Target, a DUF5629 domain-containing protein (possibly a single domain of it): MNFMTTIPTTLLAALEATTMLEIDGLHAWDFSLGEELNVECMDGRERKVWRFTTAQIDAATFDESLQSWVINDGNADHRIICCLDAFTPSDEDDSAQD

Starting design, an 80-residue minibinder: SNPLKNFYVRVFRPILEEQKRKAKEHGLERRFASSVDSLEYLINRLEAVEDDEEEIERLRRLGIKNAKFLISVIEKAIAQ

Folding the sequences together gives this model.
């Protein structure tokens, strides 16, 4: 049948599919998804780091009007945009392996 | 591993400077400031790291990923 190029229904699925993300309008030069989601950005010379638990990821909601995820870190809401097509599909894994 | 990190610092730094030049030339400095600052931070980290082979490899991979991203987004913005 048709292949599905759909928006992932959960933040976890979006994080697993994405190559790059933004948080609160900042480019995340590193993020890792293990026991927790760790996201690192530079805001000028200030290094900013966020950590989100699995429970916080599961509680995240998608804002359809702004096409972004809202996740709370225990203190504040943050907006995450997953850049699912930051690189063209034609280049994706031809020689992406190390 | 130390020779390899020096090689990558020498690769990434000209890329960073070229992208900064392009951004300035086209009035895009604010738009891509976070991405530029990120690559610069990674280069500085890679240059400063010593005998931590795992960290060197991690920073190398992040450097490649972020340099490719920066090139791509600036190229797209200039083409608009």
């Amino acid at each position: 049948m048709n292949f599905m190029t759909t928006i992932p229904t959960t933040l976890l699925a979006a994080l697993e599919a994405t190559t790059m993300l933004e948080i609160d309008g900042l480019h995340a030069w590193d993020f890792s998804l293990g026991e927790e989601l760790n996201v690192e950005c530079m805001d000028g010379r200030e290094r900013k780091v966020w950590r989100f638990t699995t429970a916080q990821i599961d509680a995240a909601t998608f804002d359809e009007s702004l096409q972004s995820w809202v996740i709370n870190d225990g203190n504040a809401d943050h907006r995450i945009i997953c850049c699912l097509d930051a690189f063209t599909p034609s280049d994706e894994d031809d020689s992406a392996q190390d | 591993s130390n020779p390899l990190k020096n090689f990558y610092v020498r690769v990434f730094r000209p890329i960073l400077e070229e992208q900064k030049r392009k951004a300035k030339e086209h009035g895009l400095e604010r738009r891509f400031a976070s991405s530029v600052d990120s690559l610069e931070y990674l280069i500085n980290r890679l240059e400063a790291v010593e005998d931590d082979e795992e960290e060197i490899e991690r920073l190398r991979r992040l450097g490649i990923k972020n340099a490719k991203f920066l090139i791509s987004v600036i190229e797209k913005a200039i083409a608009q």

The site on the target combines strand residues, including Trp29, Asp30, Met42 and Arg47, with loop residues, including Thr19, Met20, Leu26 and His27. The binder meets it with helices 2 and 3. All structures and binding outcomes here are computed estimates, and none has been measured. Each variant mutates the reference, the best design so far, and is compared with it.

## Asn66Trp

The binder's Asn66, in helix 3, hydrogen-bonds to the target's His27 and to the backbone of Trp29, against which it also packs. Predicted binding of Asn66Trp versus the reference: far weaker. No reliable bound structure emerges. An indole is probably too large for this spot and cannot reproduce the amide's hydrogen bonding.

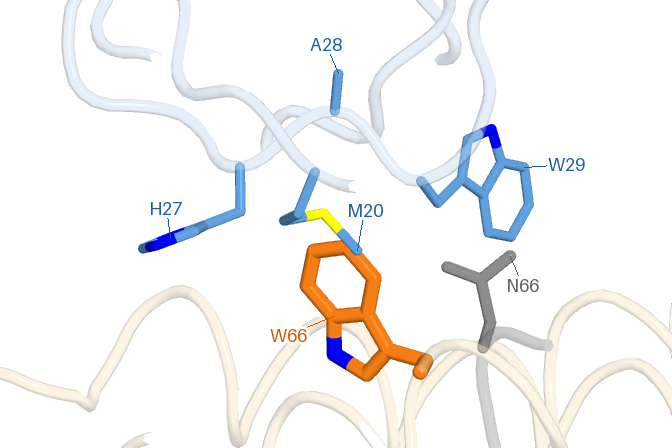
Asn66Trp beside the target's Met20, His27 and Trp29, with the old side chain gray, the new one orange and target residues blue. Here and below, any dashes link polar atoms that lie close in one sampled model; the text goes by what most predictions agree on, which may be fewer bonds.

## Leu62Met

Leu62, in the binder's helix 3, packs against the target's Trp29 and Asp30. Following Leu62Met, the binder is predicted to bind much more weakly, and it cannot be placed with confidence. Methionine is hydrophobic too, so the position seems to depend on leucine's particular branched shape.

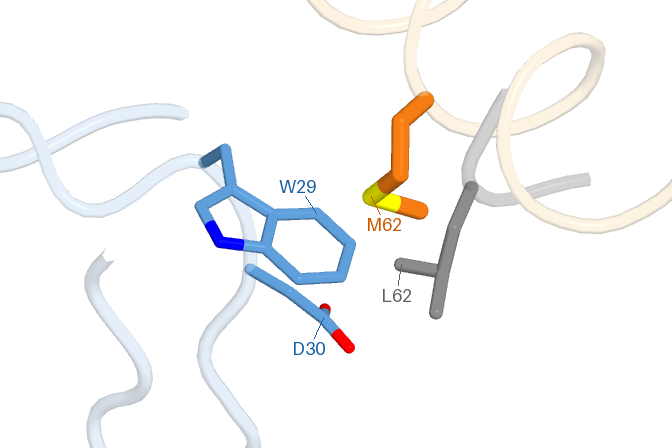
Leu62Met with the target's Trp29 and Asp30.

## Ser35Val

Ser35, in the binder's helix 2, rests against the target's His27. As a result of Ser35Val, predicted affinity increases, and this variant becomes the reference. Valine keeps the contact and plausibly offers the histidine ring more nonpolar surface. The binder's Arg31 also gains a salt bridge to the target's Glu22, which may contribute.

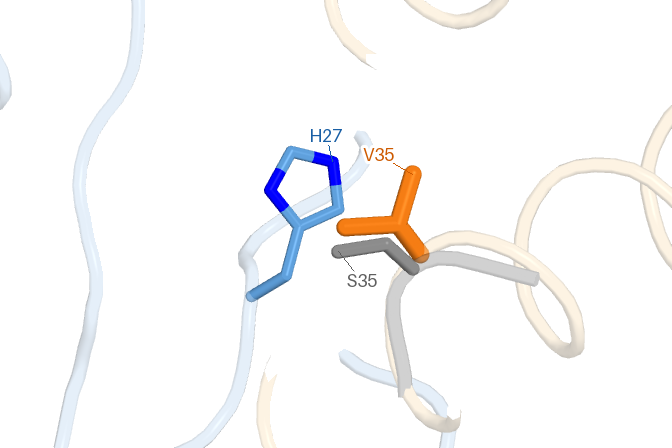
Ser35Val with the target's His27.

## Arg58Ala

The binder's Arg58, in helix 3, forms a salt bridge with the target's Asp30. Carrying Arg58Ala, the binder is improved in predicted binding, and the mutation is kept.

Ala58 makes no lasting contact. The binder shifts, bringing its Val73 against the target's Phe87 and losing the bridge from Arg31 to Glu22. Exposed salt bridges often contribute little, because water competes for both charges, and removing the long arginine may let the helices settle better.

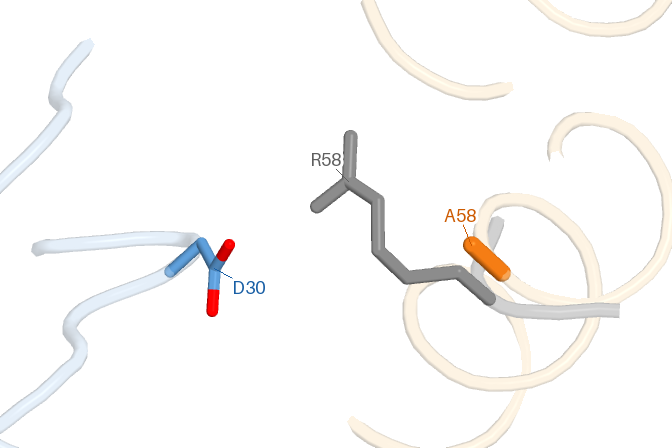
Arg58Ala with the target's Asp30.

## Ser38Gly

Ser38, in the binder's helix 2, packs against the target's Trp29. Ser38Gly against the reference: stronger predicted binding. It joins Ser35Val and Arg58Ala in the new reference.

The binder moves again, and Gly38 only grazes the target's Trp29 and Met42. Glycine usually destabilizes a helix, but here the absence of a side chain may allow a closer approach to the target.

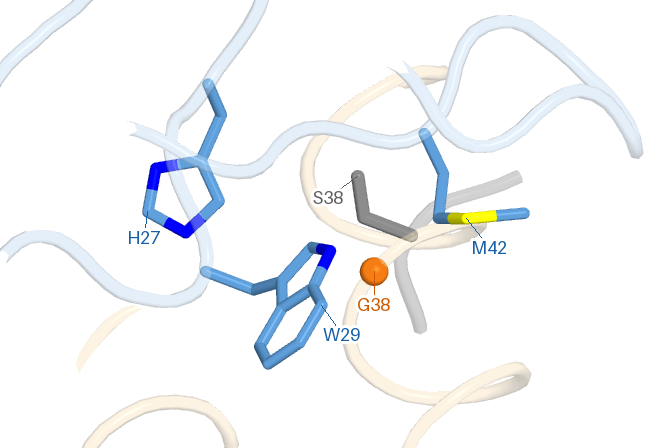
Ser38Gly with the target's His27, Trp29 and Met42.

## Asp37Val

In the current reference, Asp37 of the binder's helix 2 lies against the target's Gly44 and hydrogen-bonds to its backbone. Following Asp37Val, the binder is expected to bind far more weakly.

Val37 finds no steady partner, the binder shifts, and its Tyr41 loses contact with the target's Arg47. Valine's side chain cannot hydrogen-bond, so the likely cause is the loss of a polar anchor on the Gly44 loop.

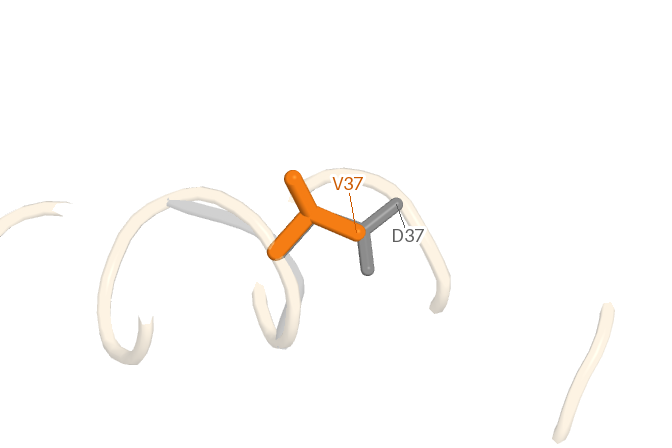
Asp37Val, with the old binder overlaid on the new pose and no target residue near enough to draw.

## Lys68Leu

Lys68, in the binder's helix 3, has no consistent contact with the target. With Lys68Leu, predicted affinity holds about level, and the reference stays. Leucine makes no steady contact either. A hydrophobic side chain presumably adds little unless it has a surface to cover.

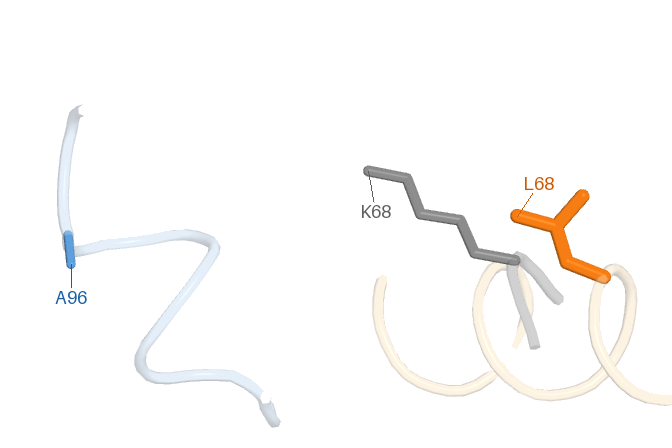
Lys68Leu with the target's Ala96.

## Ser34Phe

The binder's Ser34, in helix 2, sits against the target's Leu26 and His27 and hydrogen-bonds to the His27 backbone. Carrying Ser34Phe, the binder is severely impaired in predicted binding. The model finds no dependable way to dock it. Phenylalanine removes the hydroxyl and probably crowds a spot where the helix runs close to the target's main chain.

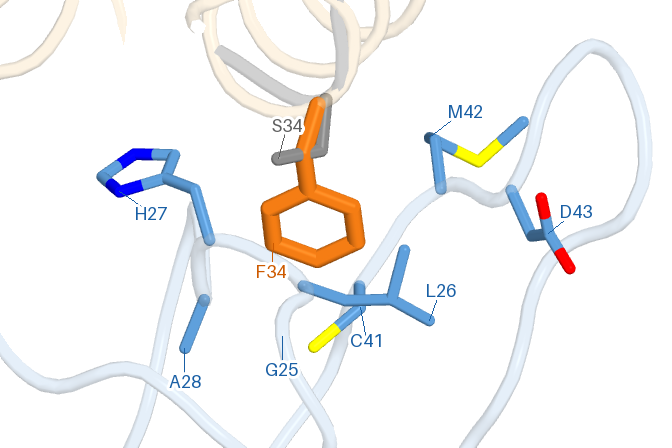
Ser34Phe laid onto the earlier design's pose, near the target's Leu26, His27 and Met42.

## Leu62Val

We return to the binder's Leu62, which lies against the target's Trp29 and Asp30. Predicted binding of Leu62Val relative to the reference: weaker. Valine reaches the same residues, but being shorter it likely fills the space less well. The loss is milder than with methionine, and together the variants suggest that both reach and shape matter.

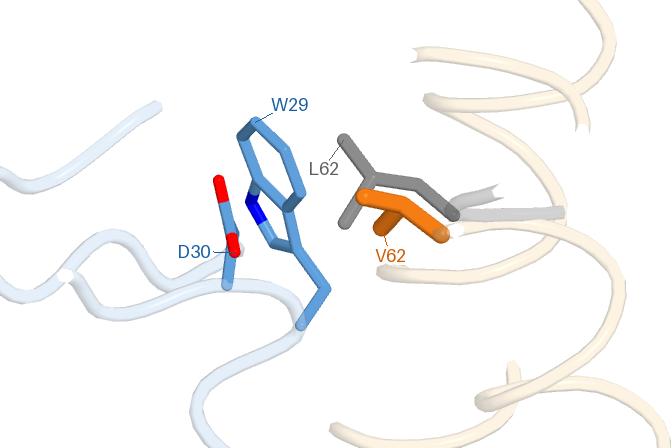
Leu62Val with the target's Trp29 and Asp30.

## Gly38Leu

The binder's Gly38 makes only glancing contact with the target's Trp29 and Met42. Following Gly38Leu, the binder is predicted to bind much more weakly, with no trustworthy bound arrangement. Glycine ranks above serine here and leucine far below glycine, which suggests that the target leaves almost no room for a side chain.

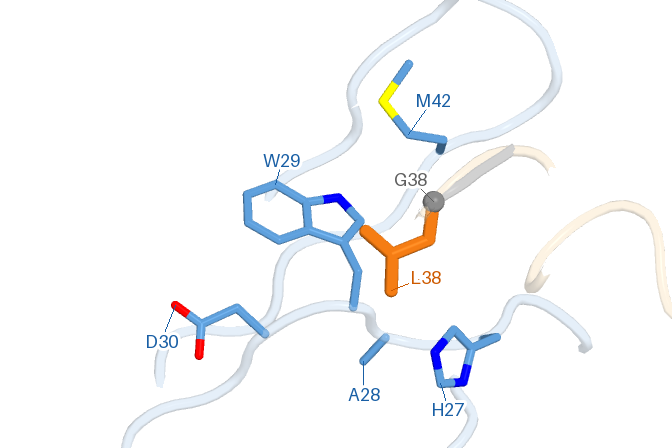
Gly38Leu laid onto the earlier design's pose, near the target's His27, Trp29 and Met42.

## Ile15Val

Ile15 belongs to the binder's helix 1 and does not steadily touch the target. After Ile15Val, computed affinity is essentially unchanged, and the mutation is not kept. Val15 also stays off the target, so this small trim seems easily tolerated. Elsewhere the binder's Ser72 comes against the target's Phe87, to no evident benefit.

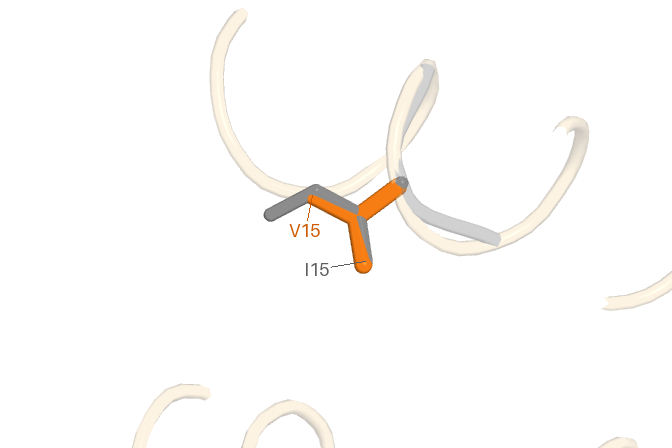
Ile15Val, with the old binder superimposed on the new pose and no target residue within drawing range.

## Tyr41Leu

Tyr41, in the binder's helix 2, packs against the target's Trp29, Met42 and Arg47. Carrying Tyr41Leu, the binder is greatly impaired in predicted binding, and its placement becomes uncertain. A flat ring suits aromatic, sulfur-containing and positively charged neighbors, and leucine probably cannot span or engage them in the same way.

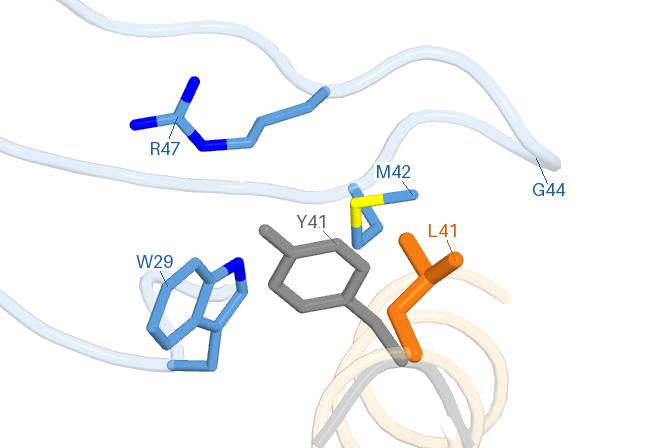
Tyr41Leu laid onto the earlier design's pose, near the target's Trp29, Met42 and Arg47.

## Asn66Ala

The binder's Asn66 still hydrogen-bonds to the target's His27 and Trp29 backbone and packs against Trp29. Asn66Ala versus the reference: far weaker predicted binding. No convincing complex is found. Alanine should cause no crowding, so bulk alone cannot explain the losses at this position. What alanine and tryptophan both lack is the amide, which can donate and accept hydrogen bonds.

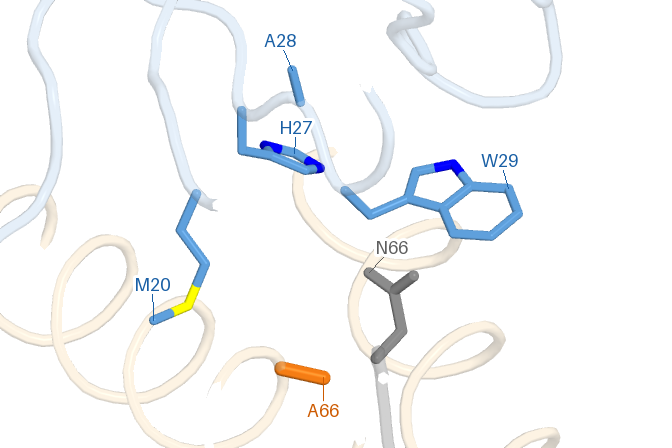
Asn66Ala with the target's Met20, His27 and Trp29.

## Phe69Thr

In the reference, Phe69 of the binder's helix 3 packs against the target's Met20 and His27. Following Phe69Thr, the binder is expected to bind more weakly. Threonine touches the same residues, but the pose changes and the binder's Lys65 comes away from Met20. The smaller, more polar side chain likely covers this patch less fully than a ring does.

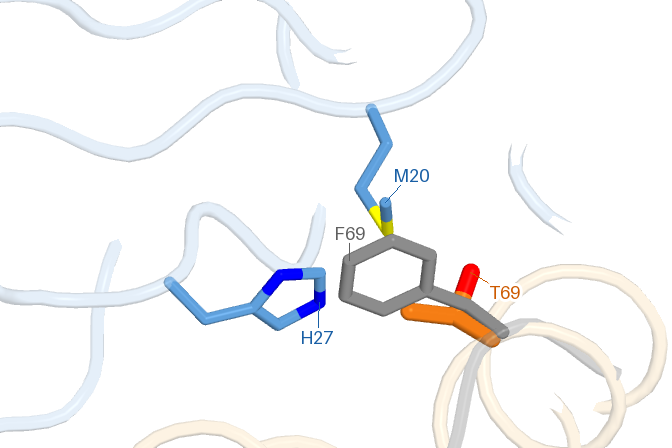
Phe69Thr near the target's Met20 and His27, with the old binder overlaid on the new pose.

## Lys65Asn

Lys65, in the binder's helix 3, hydrogen-bonds to the backbone of the target's Thr19 and lies against Met20. As a result of Lys65Asn, predicted affinity falls sharply.

Asn65 keeps the Met20 contact but not the hydrogen bond. The binder shifts, and its Tyr41 parts from the target's Arg47. Asparagine is probably too short to reach Thr19, and losing that tether may disturb the wider interface.

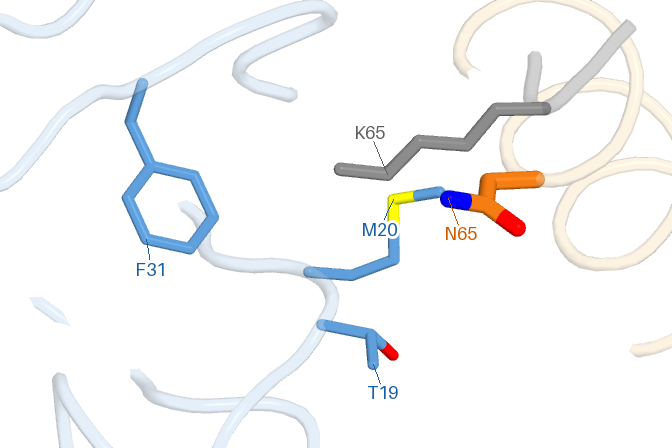
Lys65Asn with the target's Thr19, Met20 and Phe31.

## Val73Thr

Val73, in the binder's helix 3, touched the target's Phe87 in an earlier design but has no steady contact in the present reference. Carrying Val73Thr, the binder is about unchanged in predicted binding, so valine stays. Threonine has a similar shape and also makes no lasting contact, which presumably is why its added polarity hardly matters.

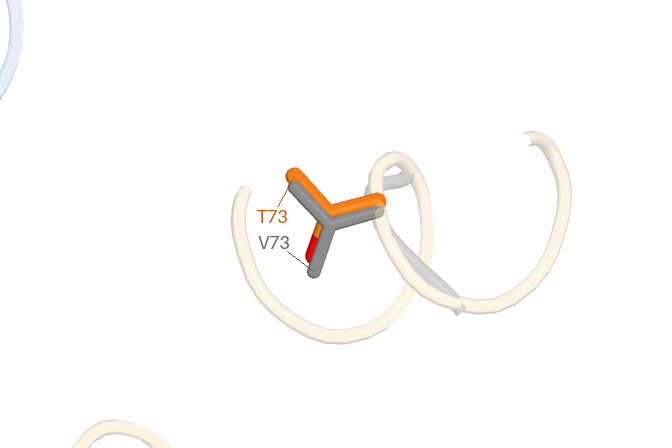
Val73Thr, with the old binder superimposed on the new pose and no target residue close enough to show.

## Tyr41Trp

The binder's Tyr41, lying against the target's Trp29, Met42 and Arg47, now becomes a larger aromatic residue. Predicted binding of Tyr41Trp versus the reference: far weaker. The model settles on no clear bound structure, so being aromatic is not enough. With leucine also faring badly, the site appears to need tyrosine's dimensions and perhaps its hydroxyl, whose role neither variant isolates.

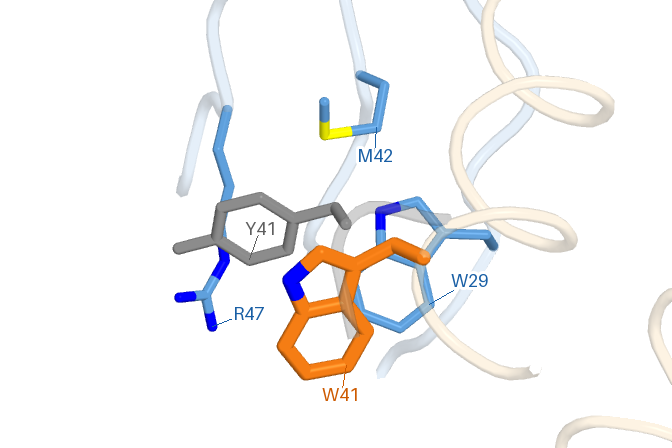
Tyr41Trp with the target's Trp29, Met42 and Arg47.

## Leu42Pro

Leu42, in the binder's helix 2, packs against the target's Trp29. Following Leu42Pro, the binder is predicted to bind far more weakly, and no credible docking remains. Proline lacks the backbone NH that a helix needs and tends to kink it. The loss may therefore reflect a distorted helix as much as a missing leucine.

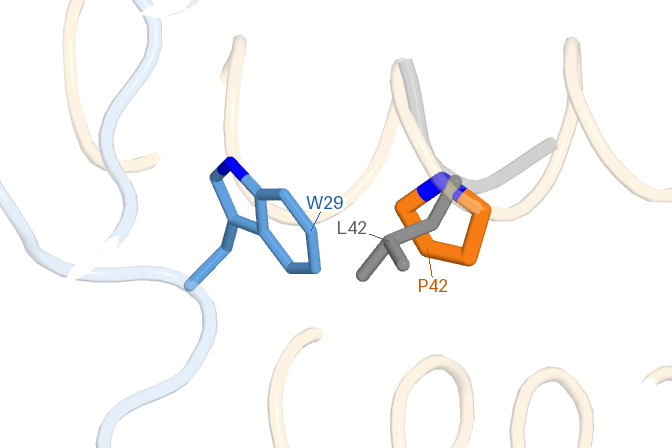
Leu42Pro laid onto the earlier design's pose, beside the target's Trp29.

## Arg31Val

Arg31, in the binder's helix 2, once paired with the target's Glu22 but has no steady partner in the reference. As a result of Arg31Val, predicted affinity drops steeply.

Val31 makes no consistent contact either, yet the binder shifts and its Asp37 loses the hydrogen bond to the target's Gly44 backbone. Direct contacts at position 31 do not explain this. Valine's poor helix propensity or the lost positive charge might.

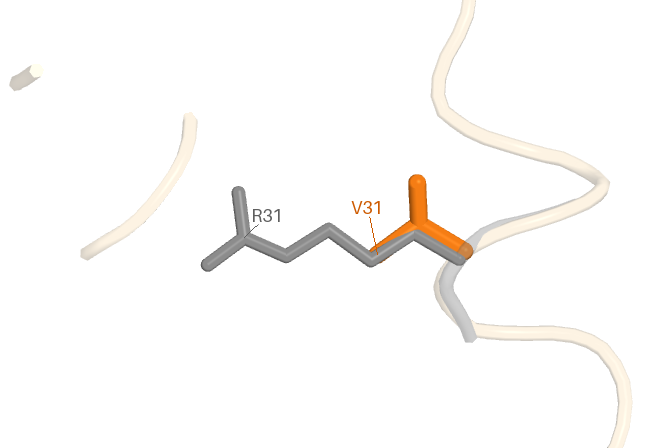
Arg31Val, with the old binder overlaid on the new pose and no target residue near enough to draw.

## The resulting design

The best design overall carries Ser35Val, Arg58Ala and Ser38Gly. Its predicted binding is far stronger than the starting design's, and its interface is modelled with confidence.

Final sequence: SNPLKNFYVRVFRPILEEQKRKAKEHGLERRFASVVDGLEYLINRLEAVEDDEEEIEALRRLGIKNAKFLISVIEKAIAQ

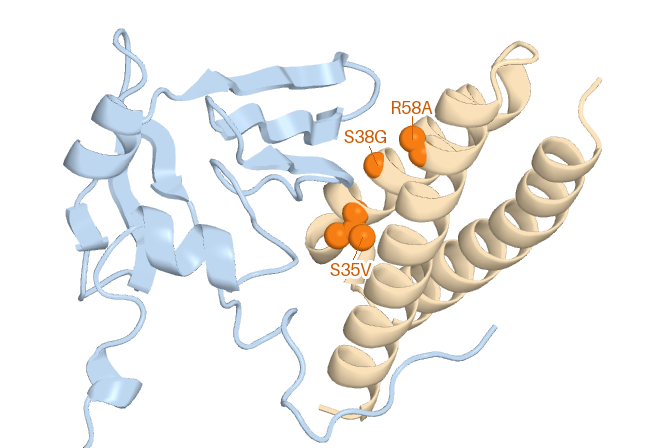
The whole final complex, with the target pale blue, the binder pale orange and the side chains that differ from the start as orange spheres.

## What this target wants

The predictions favor a close fit of helices 2 and 3 around the target's His27 and Trp29. On the binder, they favor tyrosine at 41 against the target's Trp29, Met42 and Arg47, and leucines at 42 and 62 against Trp29. Valine suits position 35 beside His27, and phenylalanine suits position 69 over Met20 and His27.

They also favor polar side chains that reach the target's backbone: the binder's Ser34 to His27, Asp37 to Gly44, Lys65 to Thr19, and Asn66 to Trp29, with Asn66 bonding to His27 as well. Less side chain is preferred at 38, where glycine does best, and at 58, where alanine outperforms a salt-bridging arginine. The substitutions tried at 15, 68 and 73 make little difference.

The predictions argue against bulk at 34 and 38, proline in helix 2, and giving up those backbone hydrogen bonds. Even similar-looking replacements fare poorly at 41 and 62, and Arg31 is best kept over valine despite having no steady contact with the target.